# A minibinder for a strand edge of protein-L-isoaspartate O-methyltransferase

The target is protein-L-isoaspartate O-methyltransferase, a protein repair enzyme, from Vibrio cholerae serotype O1. The site consists mainly of two strands and the turn between them, with a helix nearby.

Target sequence: MANPKADRLIQFLTEQGITSPQVLAAIHALPREFFVAPAMMHQAYDNNALPIGQGQTISQPYIVAKMTELLALTPETKVLEIGTGSGYQTAVLAKLVNHVFTVERIKTLQWDAKRRLKQLDIYNVSTKHGDGWQGWPARGPFDAILVTAAAAKVPQSLLDQLAEGGRMVIPVGEDEQYLYKIVRQGGQFISERVEAVRFVPLVAGDLA

Starting minibinder, 76 residues: QPPRPREIRVYNERGEDQGLLLRIEPGAGVDDAALDRFLAAFEAFRAASGAPPVELTVSSLAELRRYRDEFVAANQ

In silico complex, binder last:
Amino acid sequence: MANPKADRLIQFLTEQGITSPQVLAAIHALPREFFVAPAMMHQAYDNNALPIGQGQTISQPYIVAKMTELLALTPETKVLEIGTGSGYQTAVLAKLVNHVFTVERIKTLQWDAKRRLKQLDIYNVSTKHGDGWQGWPARGPFDAILVTAAAAKVPQSLLDQLAEGGRMVIPVGEDEQYLYKIVRQGGQFISERVEAVRFVPLVAGDLA
Amino acid sequence: QPPRPREIRVYNERGEDQGLLLRIEPGAGVDDAALDRFLAAFEAFRAASGAPPVELTVSSLAELRRYRDEFVAANQ
């Protein structure tokens, strides 16, 4: 059955330069309205960030698509997400890779995201309640790291957890924030500034 | 908004900025595959020579390929 709102979103993303058929298909297949508050469901397919509680947001669909595309994922890619949030980005990743590892600082957001993923029959996800600045060393290194909150600088622990040839996509900055793509190559990190963005801060520590 | 040059920077293992490697002018026609091949050639050259990053500016795909070929030749 056609979903006209999802169809229009995919057309919009294509017009904005998103080219990966796999990323576009994943976004098209996922019910984004399931990841927003009931009062906001009519806006779910607009290209807007929406509040999800606890001072956090679900990112614009364009930003989700762009960040996912920059990771150049294959099913075999071992991916770490920092900031599970609503679980929407997590679900997009879970459509594209065999298994997703994700860290959430805020316990209530972690619980809600796990519930949504289970309700959508998405089981290839491991979640951790923890400090995003620390990553998940016990499960590392990772072929891809995606950070969905803005850090004042790139966390060294996340750089350390990036496998050789691995890619990290991370917002960096405070008043002015930019999205960076970072590749680990030959004992160095190759970094490209991609575009201006606005994310909530990556806060150290965890909350119950 | 007007297009901006793409800038590729290098950082060491401790996350310390080692400098600009490559600036790609708007309209150069450099896709990600071409950039990846350039970066692979640069890495092989750096590994063999220990040289620091050089600051390169390209305004075309042909210029990027010329530098890539120079790195390849220097490794032989």

The binder's first strand pairs with the target's edge strand through backbone hydrogen bonds to target F189 and S191. Its first helix lies against target Q185 and I190. All structures here are modeled, so every effect on binding is a prediction rather than a measurement. Each trial mutates the working design, the best binder so far, and is compared with it.

## The first strand and its flanking loops

Trial 1. What do R9T and Y11F do in the first strand?

Result: With R9T and Y11F, computed binding goes up, and both enter the working design. Position 9 keeps its backbone bond to target S191, while position 11 still pairs with target F189 and rests against S191. Farther along, binder E7 gains a backbone bond and a salt bridge to target R193, although some contacts with target Q185 and I190 disappear. The longer strand pairing may explain the gain, but neither mutation can be credited alone.

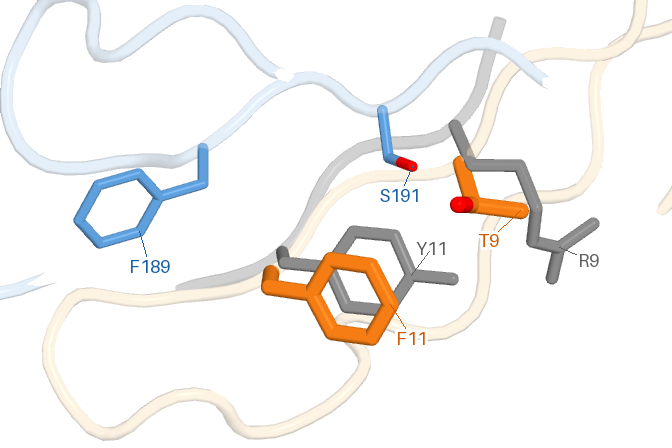
R9T and Y11F beside target F189 and S191, with old side chains gray, new ones orange and target residues blue. In every panel, a dashed line is a polar contact in that particular model; the text goes by what most predictions agree on, which may be fewer bonds.

Trial 2. How does the design respond to E7Y and G15Y?

Result: The E7Y and G15Y variant underperforms in silico and is dropped. Y7 keeps the backbone bond and packing with target R193 but cannot form the salt bridge. In the loop, G15's backbone bond to target Q156 gives way to Y15 contacts with target K153, V154 and L159, including a hydrogen bond to the V154 backbone. These additions apparently do not repay the lost polar interactions.

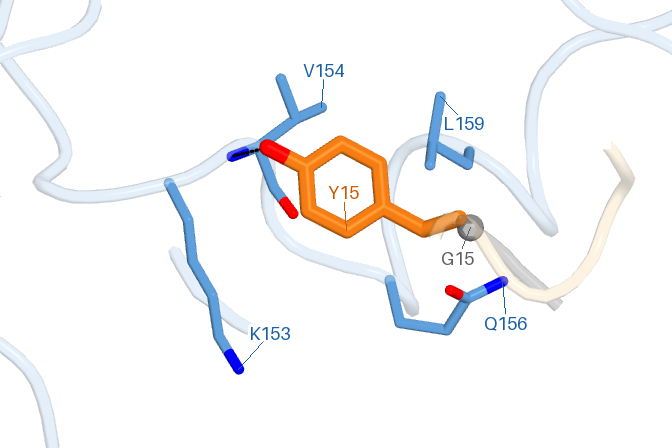
G15Y with target K153, V154, Q156 and L159.

Trial 3. What follows from R6H and E7N?

Result: R6H with E7N is predicted to bind far more weakly, so neither is kept. Binder R6 and E7 form salt bridges with target E192 and R193, respectively. The variant cannot be placed reliably, so its contacts are unknown, but removing both complementary charges is a plausible cause.

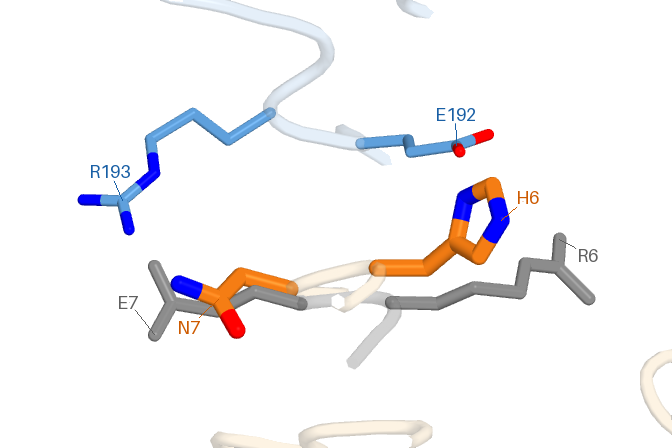
R6H and E7N near target E192 and R193.

Trial 4. What happens with the loop mutations N12L and E13Q?

Result: Computed binding goes down sharply with N12L and E13Q, and both are discarded. In the working design, N12 only grazes target G187 and F189, whereas E13 forms a salt bridge with target R184, touches G187 and bonds through its backbone to Q156. The variant's position on the target is uncertain. Losing the charge or reshaping the loop could be responsible.

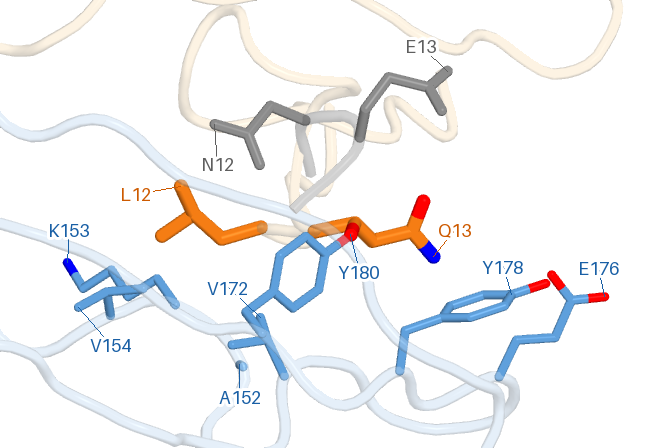
N12L and E13Q, with the earlier binder overlaid on the new pose, near target K153, V154, E176 and Y178.

Trial 5. How do R4L and F11Q compare with the working design?

Result: The R4L and F11Q variant is inferior by the score and is set aside. L4 removes a positive charge from near target R193 and lies against target Y178 and E195, which looks favorable. However, Q11 keeps the backbone bond to target F189 without the S191 packing, and binder G15 loses its bond to target Q156. Losing the aromatic ring may outweigh any benefit at position 4.

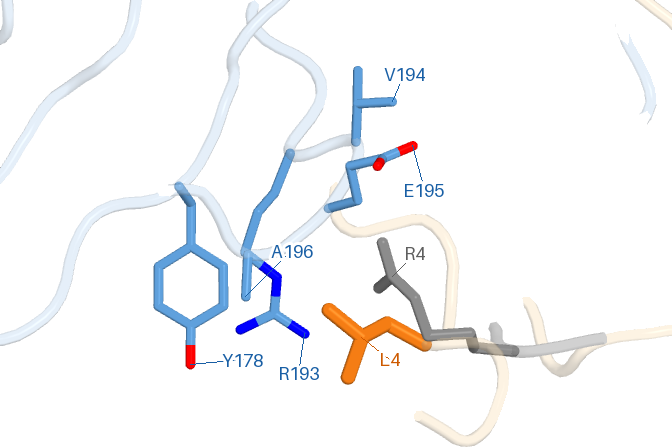
R4L among target Y178, R193, V194, E195 and A196.

## The second helix, strand and loop

Trial 6. What is the effect of N75H in the second helix?

Result: N75H leaves computed binding about the same and is not adopted. Neither side chain makes lasting contact with the target. Contacts appear elsewhere, from binder R4 to target E195 and binder D36 to target Q185, without a clear benefit.

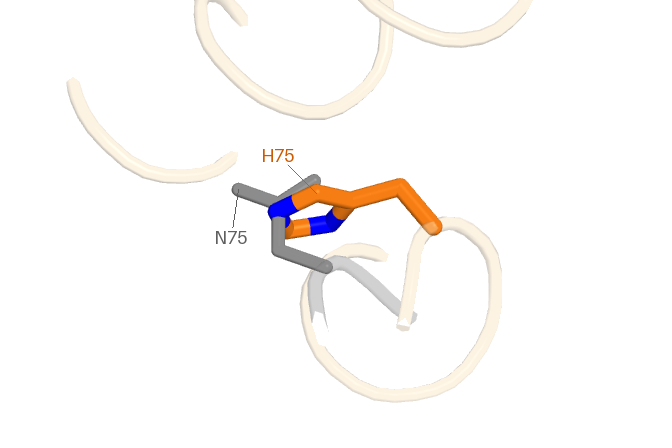
N75H, with no target residue close enough to draw.

Trial 7. What do F11Y and G15N do together?

Result: With F11Y and G15N, the design is expected to be a weaker binder, and the pair is rejected. Y11 retains the backbone bond but packs against target F189 instead of S191. N15 touches target L159 and lacks glycine's bond to target Q156. Glycine permits backbone shapes that most residues disfavor, which may matter in this loop, although either mutation could carry the cost.

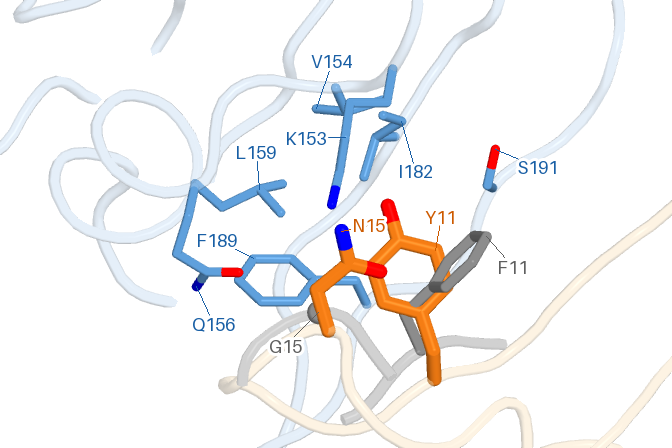
F11Y and G15N with target residues including Q156, L159, F189 and S191.

Trial 8. And if F11Y is paired with R68A?

Result: F11Y with R68A underperforms in silico, leaving the working design unchanged. Y11 makes the same contacts with target F189 and S191 as F11, and position 68 has no stable target contact before or after. The contacts do not explain the decline. Tyrosine's hydroxyl may be costly to bury, but an effect of R68A on the second helix cannot be excluded.

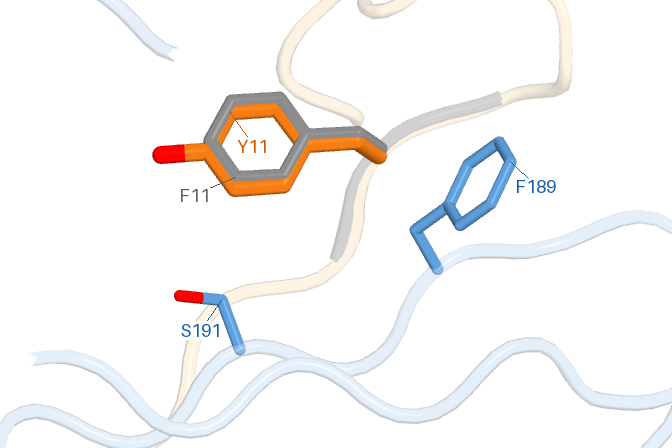
F11Y beside target F189 and S191.

Trial 9. How does the combination of T9H and G15N fare?

Result: T9H with G15N is predicted to bind more weakly and is not retained. H9 preserves the backbone bond to target S191. N15 trades the bond to target Q156 for one to the V154 backbone and contact with L159, while binder F11 shifts from target S191 toward L159, I182 and F189. As in trials 2 and 7, replacing G15 accompanies a decline, though always alongside another mutation.

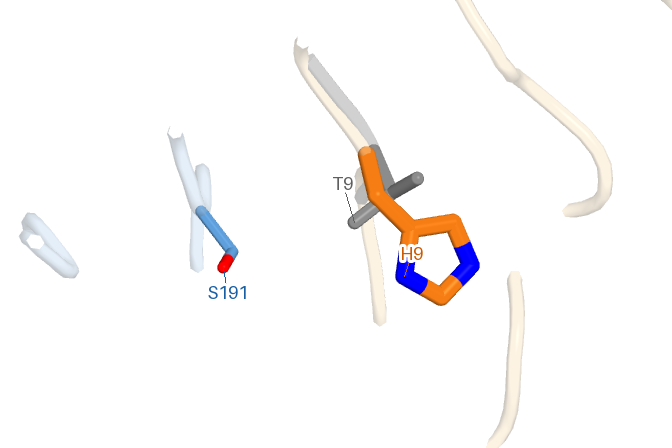
T9H opposite target S191.

## The first helix and the paired strand

Trial 10. What comes of D36Y and E55D?

Result: D36Y with E55D is predicted to bind more tightly, and both join the working design. D36 hardly reaches target Q185, whereas the larger Y36 lies against Q185 and I190. Position 55, in the third strand, has no lasting target contact in either form. An aromatic ring covering the nonpolar I190 is the likelier explanation, though this trial does not isolate it.

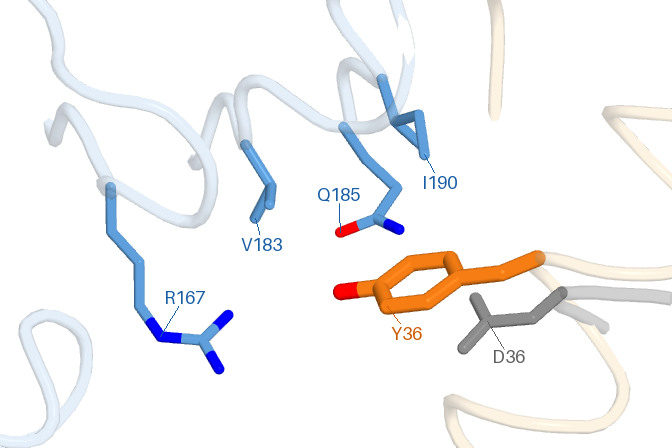
D36Y with target R167, V183, Q185 and I190.

Trial 11. What is the effect of T9V and E43M?

Result: The T9V and E43M variant is far inferior by the score and is dropped. V9 keeps the backbone bond to target S191, but M43 largely loses E43's contact with target Q188. Binder E13 and G15 also lose their bonds to target Q156, and E13 leaves target G187. Loosening of this loop may explain the large decline, but which mutation causes it is unclear.

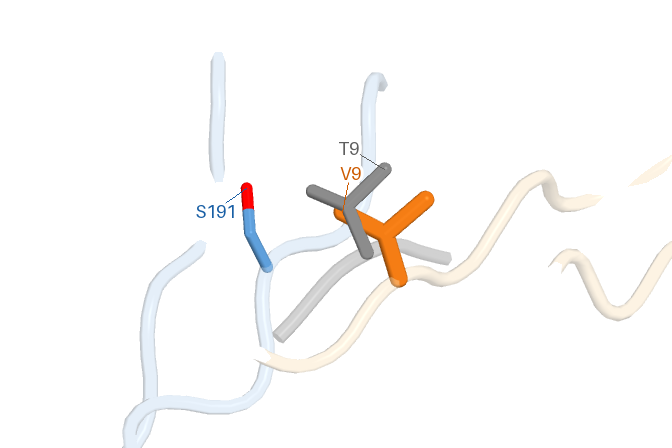
T9V opposite target S191.

Trial 12. What does F11W do on its own?

Result: Computed binding goes down with F11W, so F11 stays. Tryptophan retains the contacts with target F189 and S191 and also reaches V154, L159 and I182. Meanwhile, binder E43 switches from packing against target Q188 to hydrogen bonding with it. The wider contact brings no predicted advantage, perhaps because the larger ring fits less comfortably.

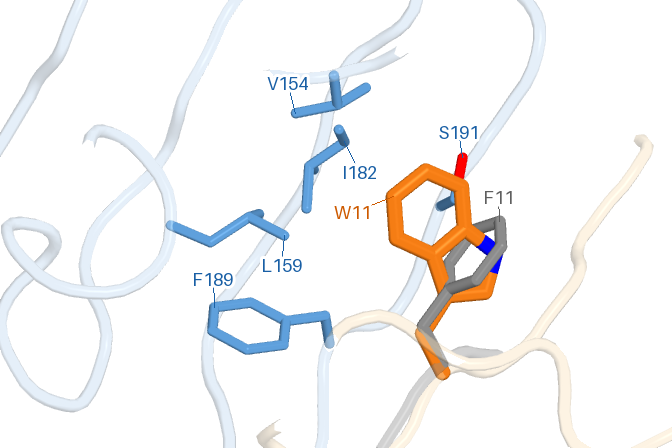
F11W among target V154, L159, I182, F189 and S191.

Trial 13. How does A41E affect the design?

Result: A41E slightly outperforms the working design in silico and is carried forward. Neither A41 nor E41 holds a contact with the target. Elsewhere, binder Y36 reaches target V183, and binder D32 gains a salt bridge to target K181 while approaching the like-charged target E192. The small gain may be indirect, through a shift in how the helix sits.

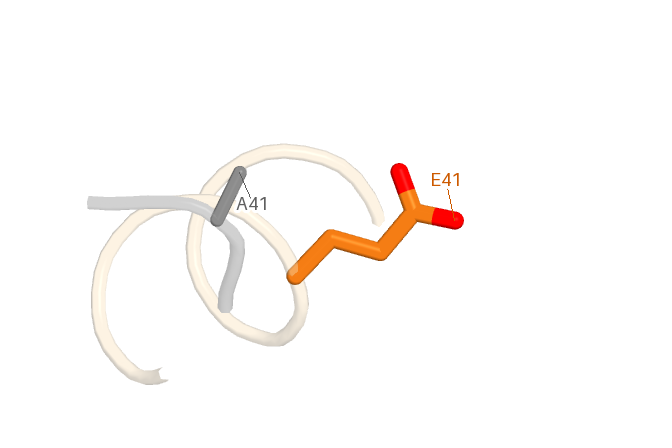
A41E, with no target residue near enough to show.

Trial 14. What do Y36D and F45D do in the first helix?

Result: With Y36D and F45D, the design is expected to be a much weaker binder, and neither is kept. D36 only brushes target Q185, giving up tyrosine's packing on V183, Q185 and I190. Binder D32 loses its salt bridge to target K181, and binder R4 its bond to the target V194 backbone. This fits a useful role for Y36, but F45D, though without steady target contact, may also destabilize the binder by replacing a hydrophobic side chain with a charge.

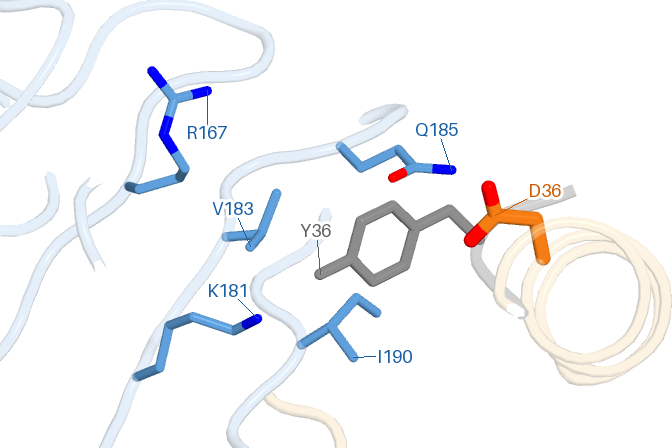
Y36D with target R167, K181, V183, Q185 and I190.

## The whole interface

The best design is the working design from trial 13. It carries R9T, Y11F, D36Y, A41E and E55D, and is predicted to bind far more tightly than the start, with a confidently modeled interface.

Final sequence: QPPRPREITVFNERGEDQGLLLRIEPGAGVDDAALYRFLAEFEAFRAASGAPPVDLTVSSLAELRRYRDEFVAANQ

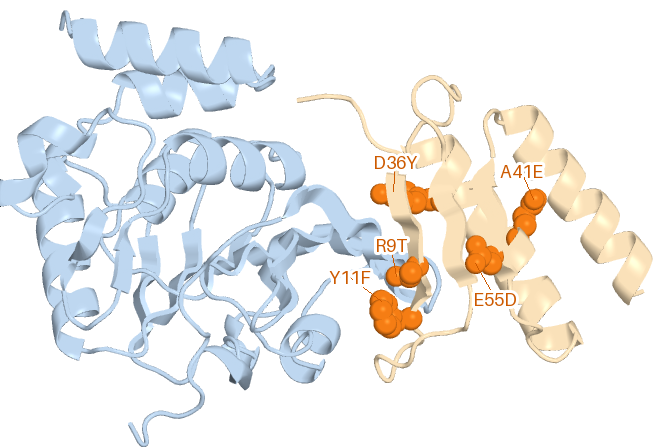
The final complex, with the target pale blue, the binder pale orange and side chains that differ from the start as orange spheres.

The predictions favor a binder strand paired with target F189, S191 and R193, with positive R6 and negative E7 meeting target E192 and R193. They favor threonine at binder position 9 and phenylalanine at 11, followed by a loop in which E13 reaches target R184 and both E13 and G15 bond through their backbones to target Q156. On the helix side, they favor an aromatic residue at 36 over target V183, Q185 and I190, supported by L39 on I190 and E43 on Q188. Glutamate at 41 adds a slight, apparently indirect benefit.

The predictions argue against neutralizing the binder's salt-bridging residues, replacing G15, enlarging F11 to tryptophan, or exchanging the helix's aromatic Y36 and F45 for aspartate. Most of these preferences come from paired mutations, so individual assignments remain tentative. Across the trials, they favor added packing that leaves the existing polar contacts in place.